Engineer: The target is a putative Crp/Fnr family transcriptional regulator from Verrucomicrobiota, possibly one domain of it: MIDASCSCSDLPVREFADGDLIIAKDAQVDALYFLKEGVVSIYRDGEHLTDADEVGTVLGEICVLLGRLPLADVRAKGPVKLYVAENPEVFMRECPEMVLQMARSLAKKVDFMSAYLSDLKRQYSGQDNHLGMVHEVLDSLLNTKD

The starting minibinder is: SEQRRRLRRVKRMLESVLERGDLPEPMRAFLEYAIEYIEEAEESGDIDSEEVEEVLEAASLLALPYLMNV

Folding the sequences together gives this model.
């Protein structure tokens, strides 16, 4: 949790109304967002993909860290408050406590994804047709140990 | 139709994931297969079969992690 003892806890808080766009598909991500309160939804082309509501969830970090554009929109679902780091590179170099929080958030995302892919592998086990490729894909993704 | 719009939406999504360039080869192969399957279904008009739904679902589920990486 961000608090006043960390330079990152001095981040401005921005408030978003229901439906407000936080991160736009195909747009450069120039800030990191830390969920303080509320729910965010991820959409692609108007289609809802997932929600995130855990306090301390980090958004935009993958695009910033990997130099990629987002493939989906992030919007507020109801009222949302986010801590905003508008100079991500400076923020990451100067606030090790918040970098640790980002690492924890990423670890949770990896953990969730591993469970998600394991469930899919079970769902597609035993296929002997064109969908058998799905199982091979899942083996590739799950058996990466590095 | 609504199904044709869905097919085109899924196809565009798969193409966006493929543009990233560093996918594991089995993933690349399946996404390319799924796009071709969708194109053939649109051309033949056989867009409501169980097989089309299965391909759309599998491709969408495999693409989801890449879409969530914001």

Analyst: All structures and outcomes here are computed predictions, not measurements.

Engineer: Binder Pro26 rests on target Val137, and binder Leu64 on target Leu49 and Tyr116. Suppose P26T and L64G were present. Would this become a poorer binder?

Analyst: Yes, a far poorer one in the prediction, with no reliable placement on the target. Glycine removes a hydrophobic side chain and may loosen the third helix, but either mutation could be responsible.

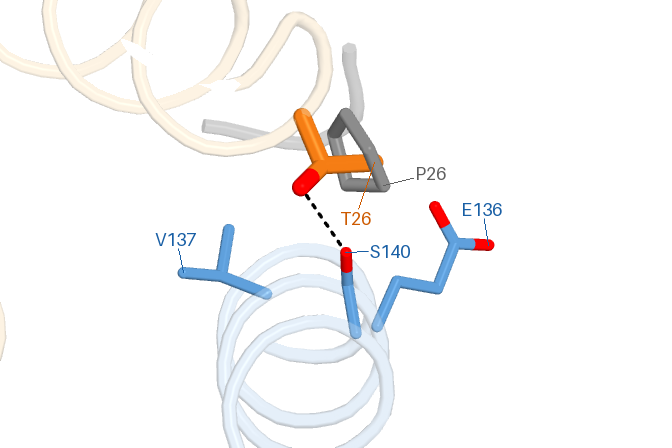
P26T near target Glu136, Val137 and Ser140, with the old side chain gray, the new one orange and target residues blue. In every panel, a dashed line is a polar contact in that particular model; only those that persist from model to model count as bonds in the text.

Engineer: Binder Pro65 touches target Met113 and Tyr116. Does P65L improve binding, or is it a liability?

Analyst: Neither; it's predicted to be neutral. The binder docks differently, with leucine against target Ile62 and Leu66 and a backbone hydrogen bond to Arg68. One set of contacts seems to replace another.

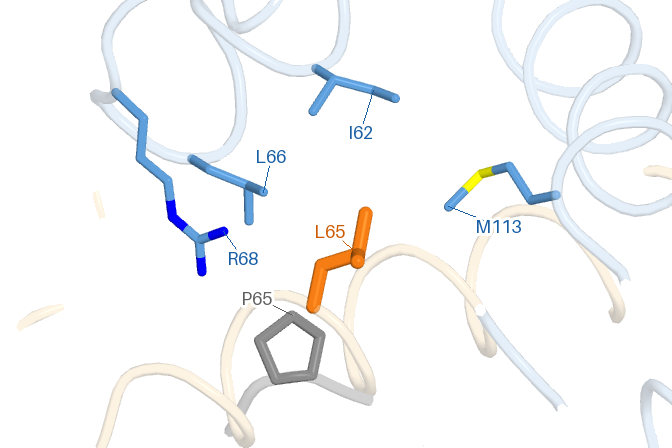
P65L with target Ile62, Leu66, Arg68 and Met113, the old binder overlaid on the new pose.

Engineer: Binder Ser16 hydrogen-bonds to target Arg44. Does the S16D mutant outperform the running best?

Analyst: Yes, it's predicted to outperform, and becomes the running best. Aspartate forms a salt bridge with that arginine, probably adding charge attraction to an existing polar contact.

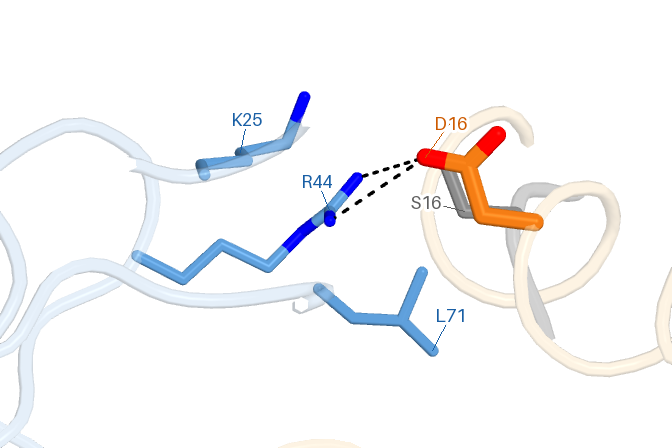
S16D with target Lys25, Arg44 and Leu71.

Engineer: Besides that bridge, binder Val70 touches target Val74 and makes backbone hydrogen bonds with Gly60 and Cys63. Would D16E with V70F bind better or worse?

Analyst: About the same, as modelled, so neither is kept. Glutamate bridges target Lys25 and Arg44 but approaches the like-charged Asp26. Phenylalanine touches target Ile42, Leu59 and Val74, with backbone bonds to Gly60 and Glu61. Gains and costs may cancel.

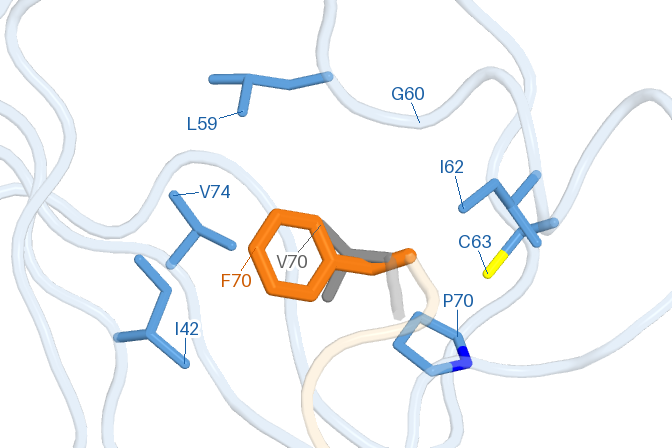
V70F among target Ile42, Leu59, Gly60 and Val74.

Engineer: Binder Leu64 lies against target Leu49 and Tyr116, and binder Met68 against target Thr50 and Phe112. With L64F and M68P, would binding be poorer?

Analyst: Yes, far poorer by prediction, and no dependable pose emerges. Proline may distort the helix end, or phenylalanine may crowd its site. Both mutants altering Leu64 fare badly, though neither isolates it.

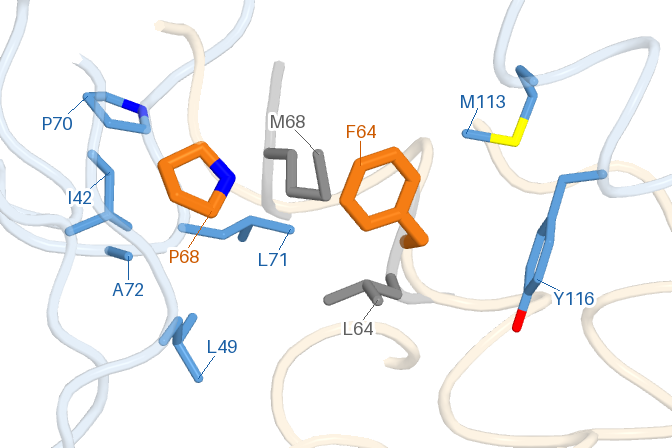
L64F and M68P near target Leu49, Met113 and Tyr116.

Engineer: Binder Ala58 touches target Tyr124, and binder Leu67 touches target Arg44, Leu49 and Leu71. Do A58P and L67F help, or are they a liability?

Analyst: Neither; the pair is computed to be neutral. Proline adds target Val134, while phenylalanine loses target Leu49 and several contacts elsewhere disappear. That looks like an even trade.

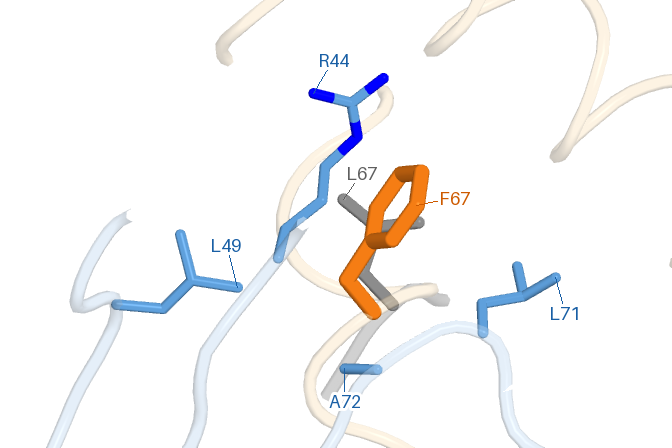
L67F with target Arg44, Leu49, Leu71 and Ala72.

Engineer: Binder Ser60 has no consistent partner, and binder Asn69 touches target Ile62. Does S60Y with N69M outperform the running best?

Analyst: Yes, it's expected to, and both carry forward. Tyrosine reaches target Leu49, and methionine contacts target Ile62 and Met113. Larger, less polar side chains plausibly cover these hydrophobic patches better, though I can't divide the credit.

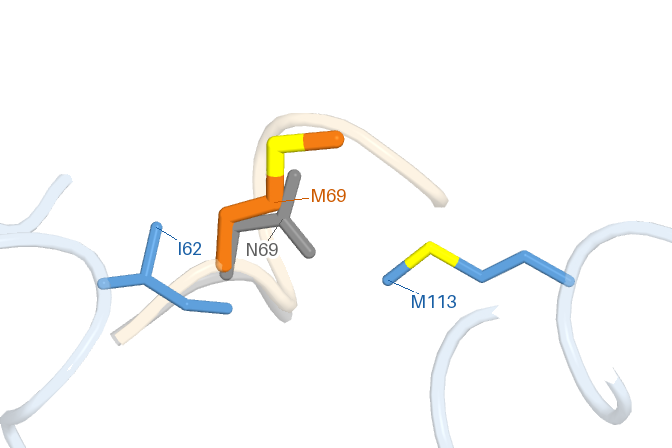
N69M with target Ile62 and Met113.

Engineer: Binder Gly21, in a loop, only grazes target Arg68. Would G21V bind better or worse?

Analyst: Better, in the prediction, so it joins the running best. Valine settles against Arg68. Binder Arg20 escapes that positive charge, bridges target Asp26 and touches target Leu69. This rearrangement may outweigh binder Asp22 losing its bridge to Arg68 and binder Asp16 nearing target Asp26.

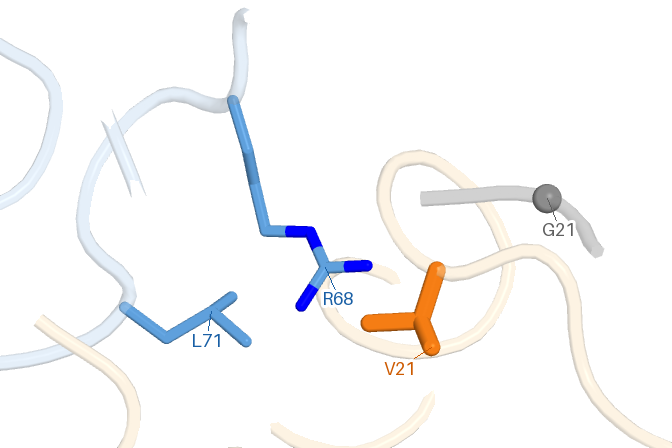
G21V with target Arg68 and Leu71, the old binder overlaid on the new pose.

Engineer: Binder Glu54 now hydrogen-bonds to target Asn129 and the His130 backbone, and touches Leu131. Suppose E54D were present. Would binding be poorer?

Analyst: No, it's predicted to be about as good, and Glu54 stays. Aspartate loses the backbone bond but keeps the Asn129 bond and the packing on His130 and Leu131, which apparently suffices.

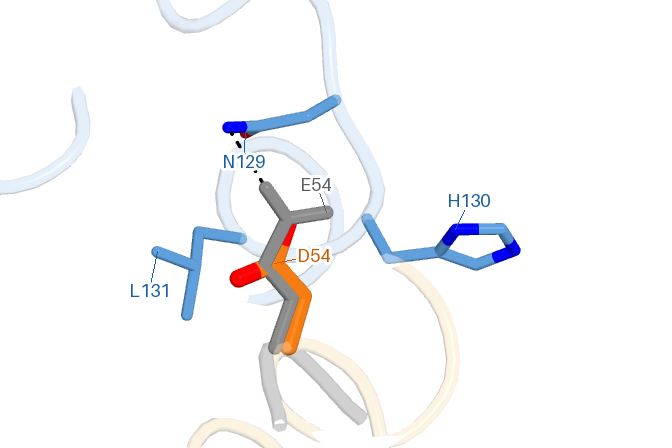
E54D with target Asn129, His130 and Leu131.

Engineer: Binder Phe30 sits on target Met133 and Val137. Is F30M an improvement or a liability?

Analyst: Neither, as modelled. Methionine keeps both partners, although binder Val70 loses its backbone bond to target Cys63. This patch seems to need hydrophobic bulk more than a ring.

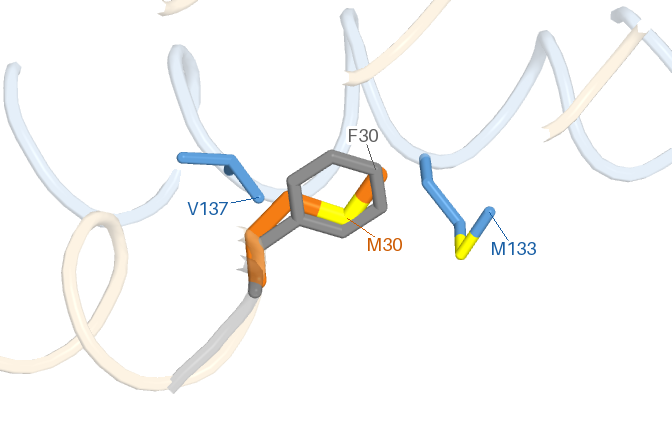
F30M with target Met133 and Val137.

Engineer: Binder Val21 leans on target Arg68. Does V21E outperform the running best?

Analyst: No, it's predicted to underperform. Despite the nearby positive charge, glutamate finds no lasting partner. Binder Asp22 regains its bridge to Arg68, but binder Arg20 returns beside that arginine and loses target Asp26, Leu69 and Pro70. Valine's packing probably supports the more favorable arrangement.

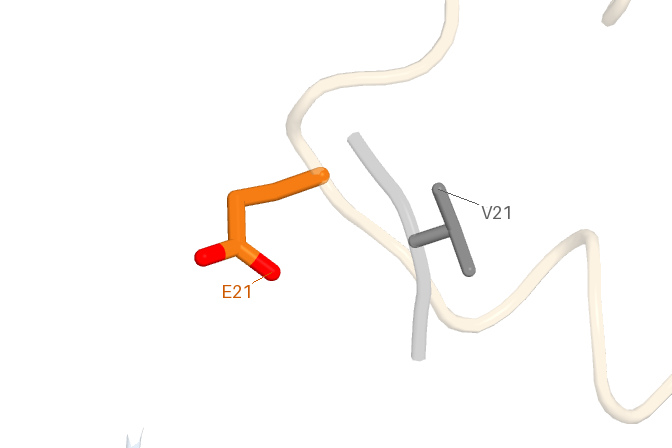
V21E, the old binder overlaid on the new pose, with no target residue close enough to draw.

Engineer: Binder Arg20 bridges target Asp26, touches Leu69 and Leu71, and bonds to the Pro70 backbone. Binder Glu51 touches target His130. Would R20N with E51K bind better or worse?

Analyst: Worse, by prediction. Lysine still touches His130. Asparagine keeps Leu71 and gains a backbone bond with target Arg68, but loses the other three partners. Those losses are the likelier cause, though the charge reversal may contribute.

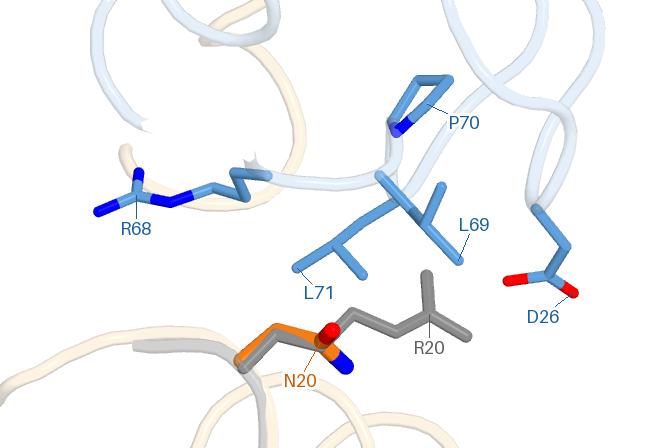
R20N with target Asp26, Arg68, Leu69, Pro70 and Leu71.

Engineer: Binder Asp16 pairs with target Arg44 near Asp26, and binder Val70 holds target Gly60, Cys63 and Val74. Suppose D16W and V70Y were present. Would binding be poorer?

Analyst: Yes, it's computed to be far poorer. Tryptophan lies against target Lys25, Asp26 and Arg44 without a salt bridge, and binder Arg20 loses contacts. Tyrosine reaches target Ile42 and Leu59 but gives up Cys63 and Val74. Since the mutant with phenylalanine there held up, I suspect the tryptophan or tyrosine's hydroxyl more than the ring at 70.

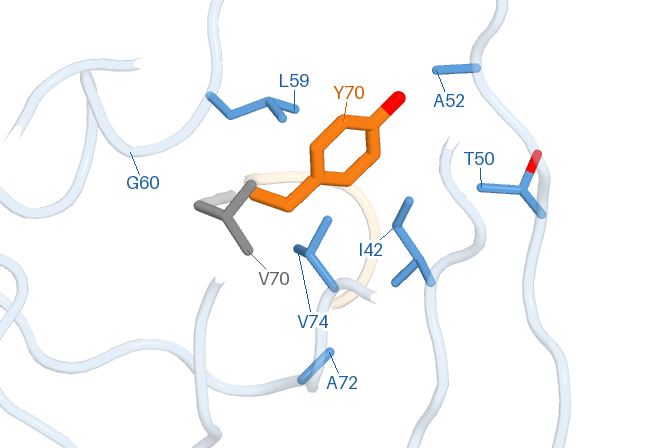
V70Y among target Ile42, Leu59, Gly60 and Val74.

Engineer: Binder Arg9 touches target Asp45. Does R9Q improve binding, or is it a liability?

Analyst: Neither; the prediction is neutral. Glutamine keeps that contact, with some shuffling elsewhere, so the positive charge appears dispensable.

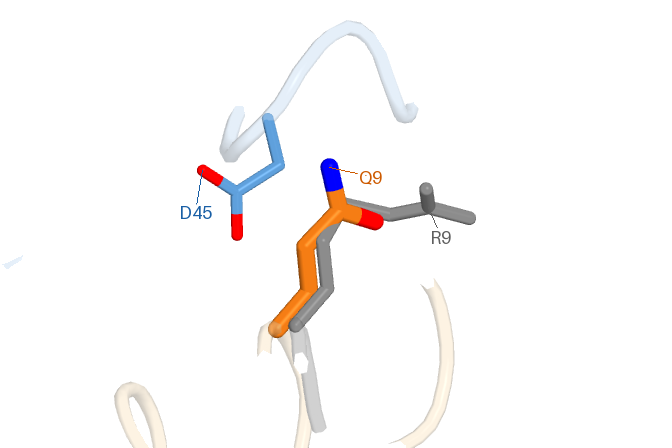
R9Q beside target Asp45.

Engineer: Binder Leu61 touches target Leu120 and Tyr124 and makes a backbone bond to Tyr116. Binder Val70 has its backbone bonds and target Val74. Does L61F with V70N outperform the running best?

Analyst: No, they're predicted to perform alike. Phenylalanine keeps Tyr116 and Leu120, while binder Ala58 picks up Tyr124. Asparagine loses Val74 but makes backbone bonds with target Ile62 and Cys63, which may compensate.

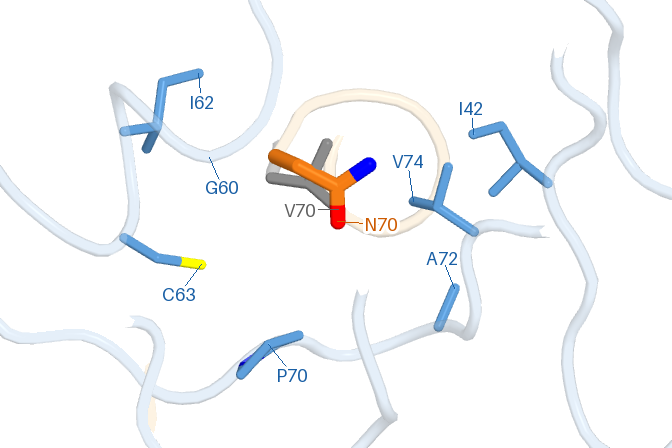
V70N among target Gly60, Ile62, Cys63 and Val74.

Engineer: Would V70R, replacing the same valine beside target Gly60, Cys63 and Val74, bind better or worse?

Analyst: Worse, as modelled. Arginine touches target Ile42 and Val74, but the backbone bonds vanish and its charge approaches target Lys109. Repulsion and lost anchoring are both plausible causes.

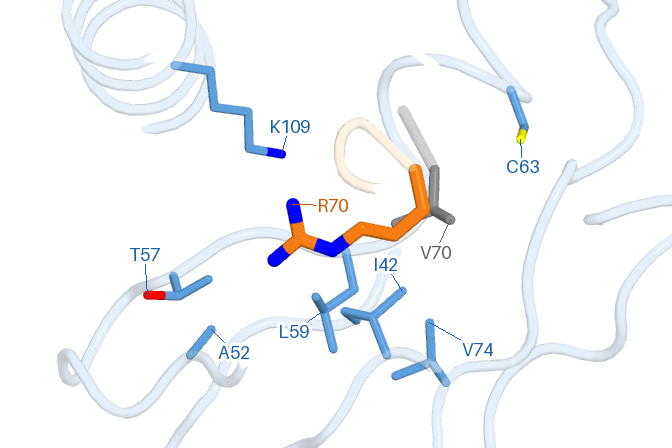
V70R with target Ile42, Cys63, Val74 and Lys109.

Engineer: Binder Pro26 touches target Ser140 and Leu141, and binder Glu54 bonds to target Asn129 and His130 beside Leu131. With P26F and E54Y, would binding be poorer?

Analyst: Yes, it's predicted to be poorer. Phenylalanine trades Leu141 for target Val137, and tyrosine retains only Leu131. Losing the hydrogen bonds may matter, since the tolerated aspartate kept one, but P26F could share the blame.

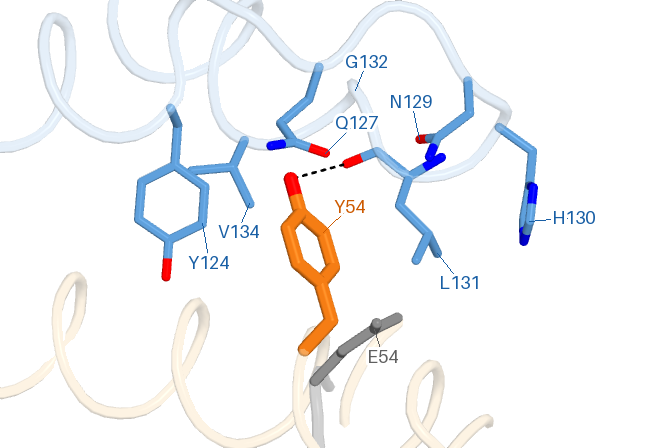
E54Y near target Tyr124, Asn129, His130 and Leu131.

Engineer: Which design is best overall?

Analyst: The one carrying S16D, G21V, S60Y and N69M, predicted to bind far better than the start, with a confidently modelled interface: SEQRRRLRRVKRMLEDVLERVDLPEPMRAFLEYAIEYIEEAEESGDIDSEEVEEVLEAAYLLALPYLMMV

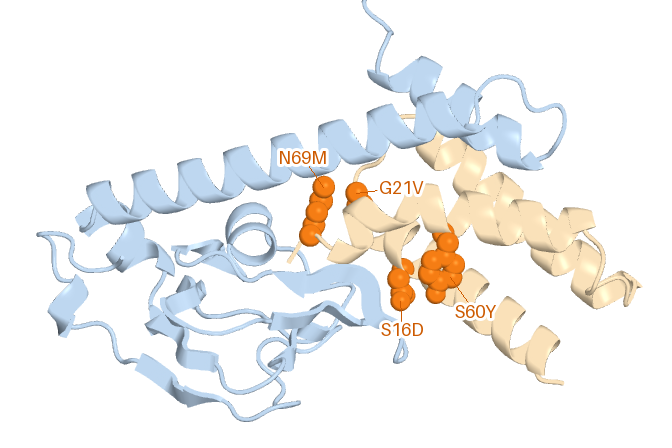
The final complex, target pale blue and binder pale orange, with side chains that differ from the start as orange spheres.

Engineer: What does this target want from a binder?

Analyst: The predictions favor broad hydrophobic coverage. Binder Met27, Phe30 and Leu62 cover the target helix around Val137, with methionine also acceptable at 30. Binder Leu61, Leu64, Pro65, Leu67 and Met68 span the target surface from Leu49 to Tyr124. Tyr60 and Met69 are favored together, the methionine reaching target Ile62.

Around this, they favor an acid at binder position 16 for target Arg44, arginine at 20 for target Asp26, valine at 21 against target Arg68, and an acid at 54 bonding to target Asn129. Position 70 appears to need an uncharged residue that preserves backbone bonds around target Gly60 to Cys63.

They argue against glutamate at binder position 21 and arginine at 70. From paired mutations only, they also suggest caution about replacing binder Pro26, Leu64 or Arg20, putting proline at 68, or introducing tryptophan at 16 or tyrosine at 54 or 70.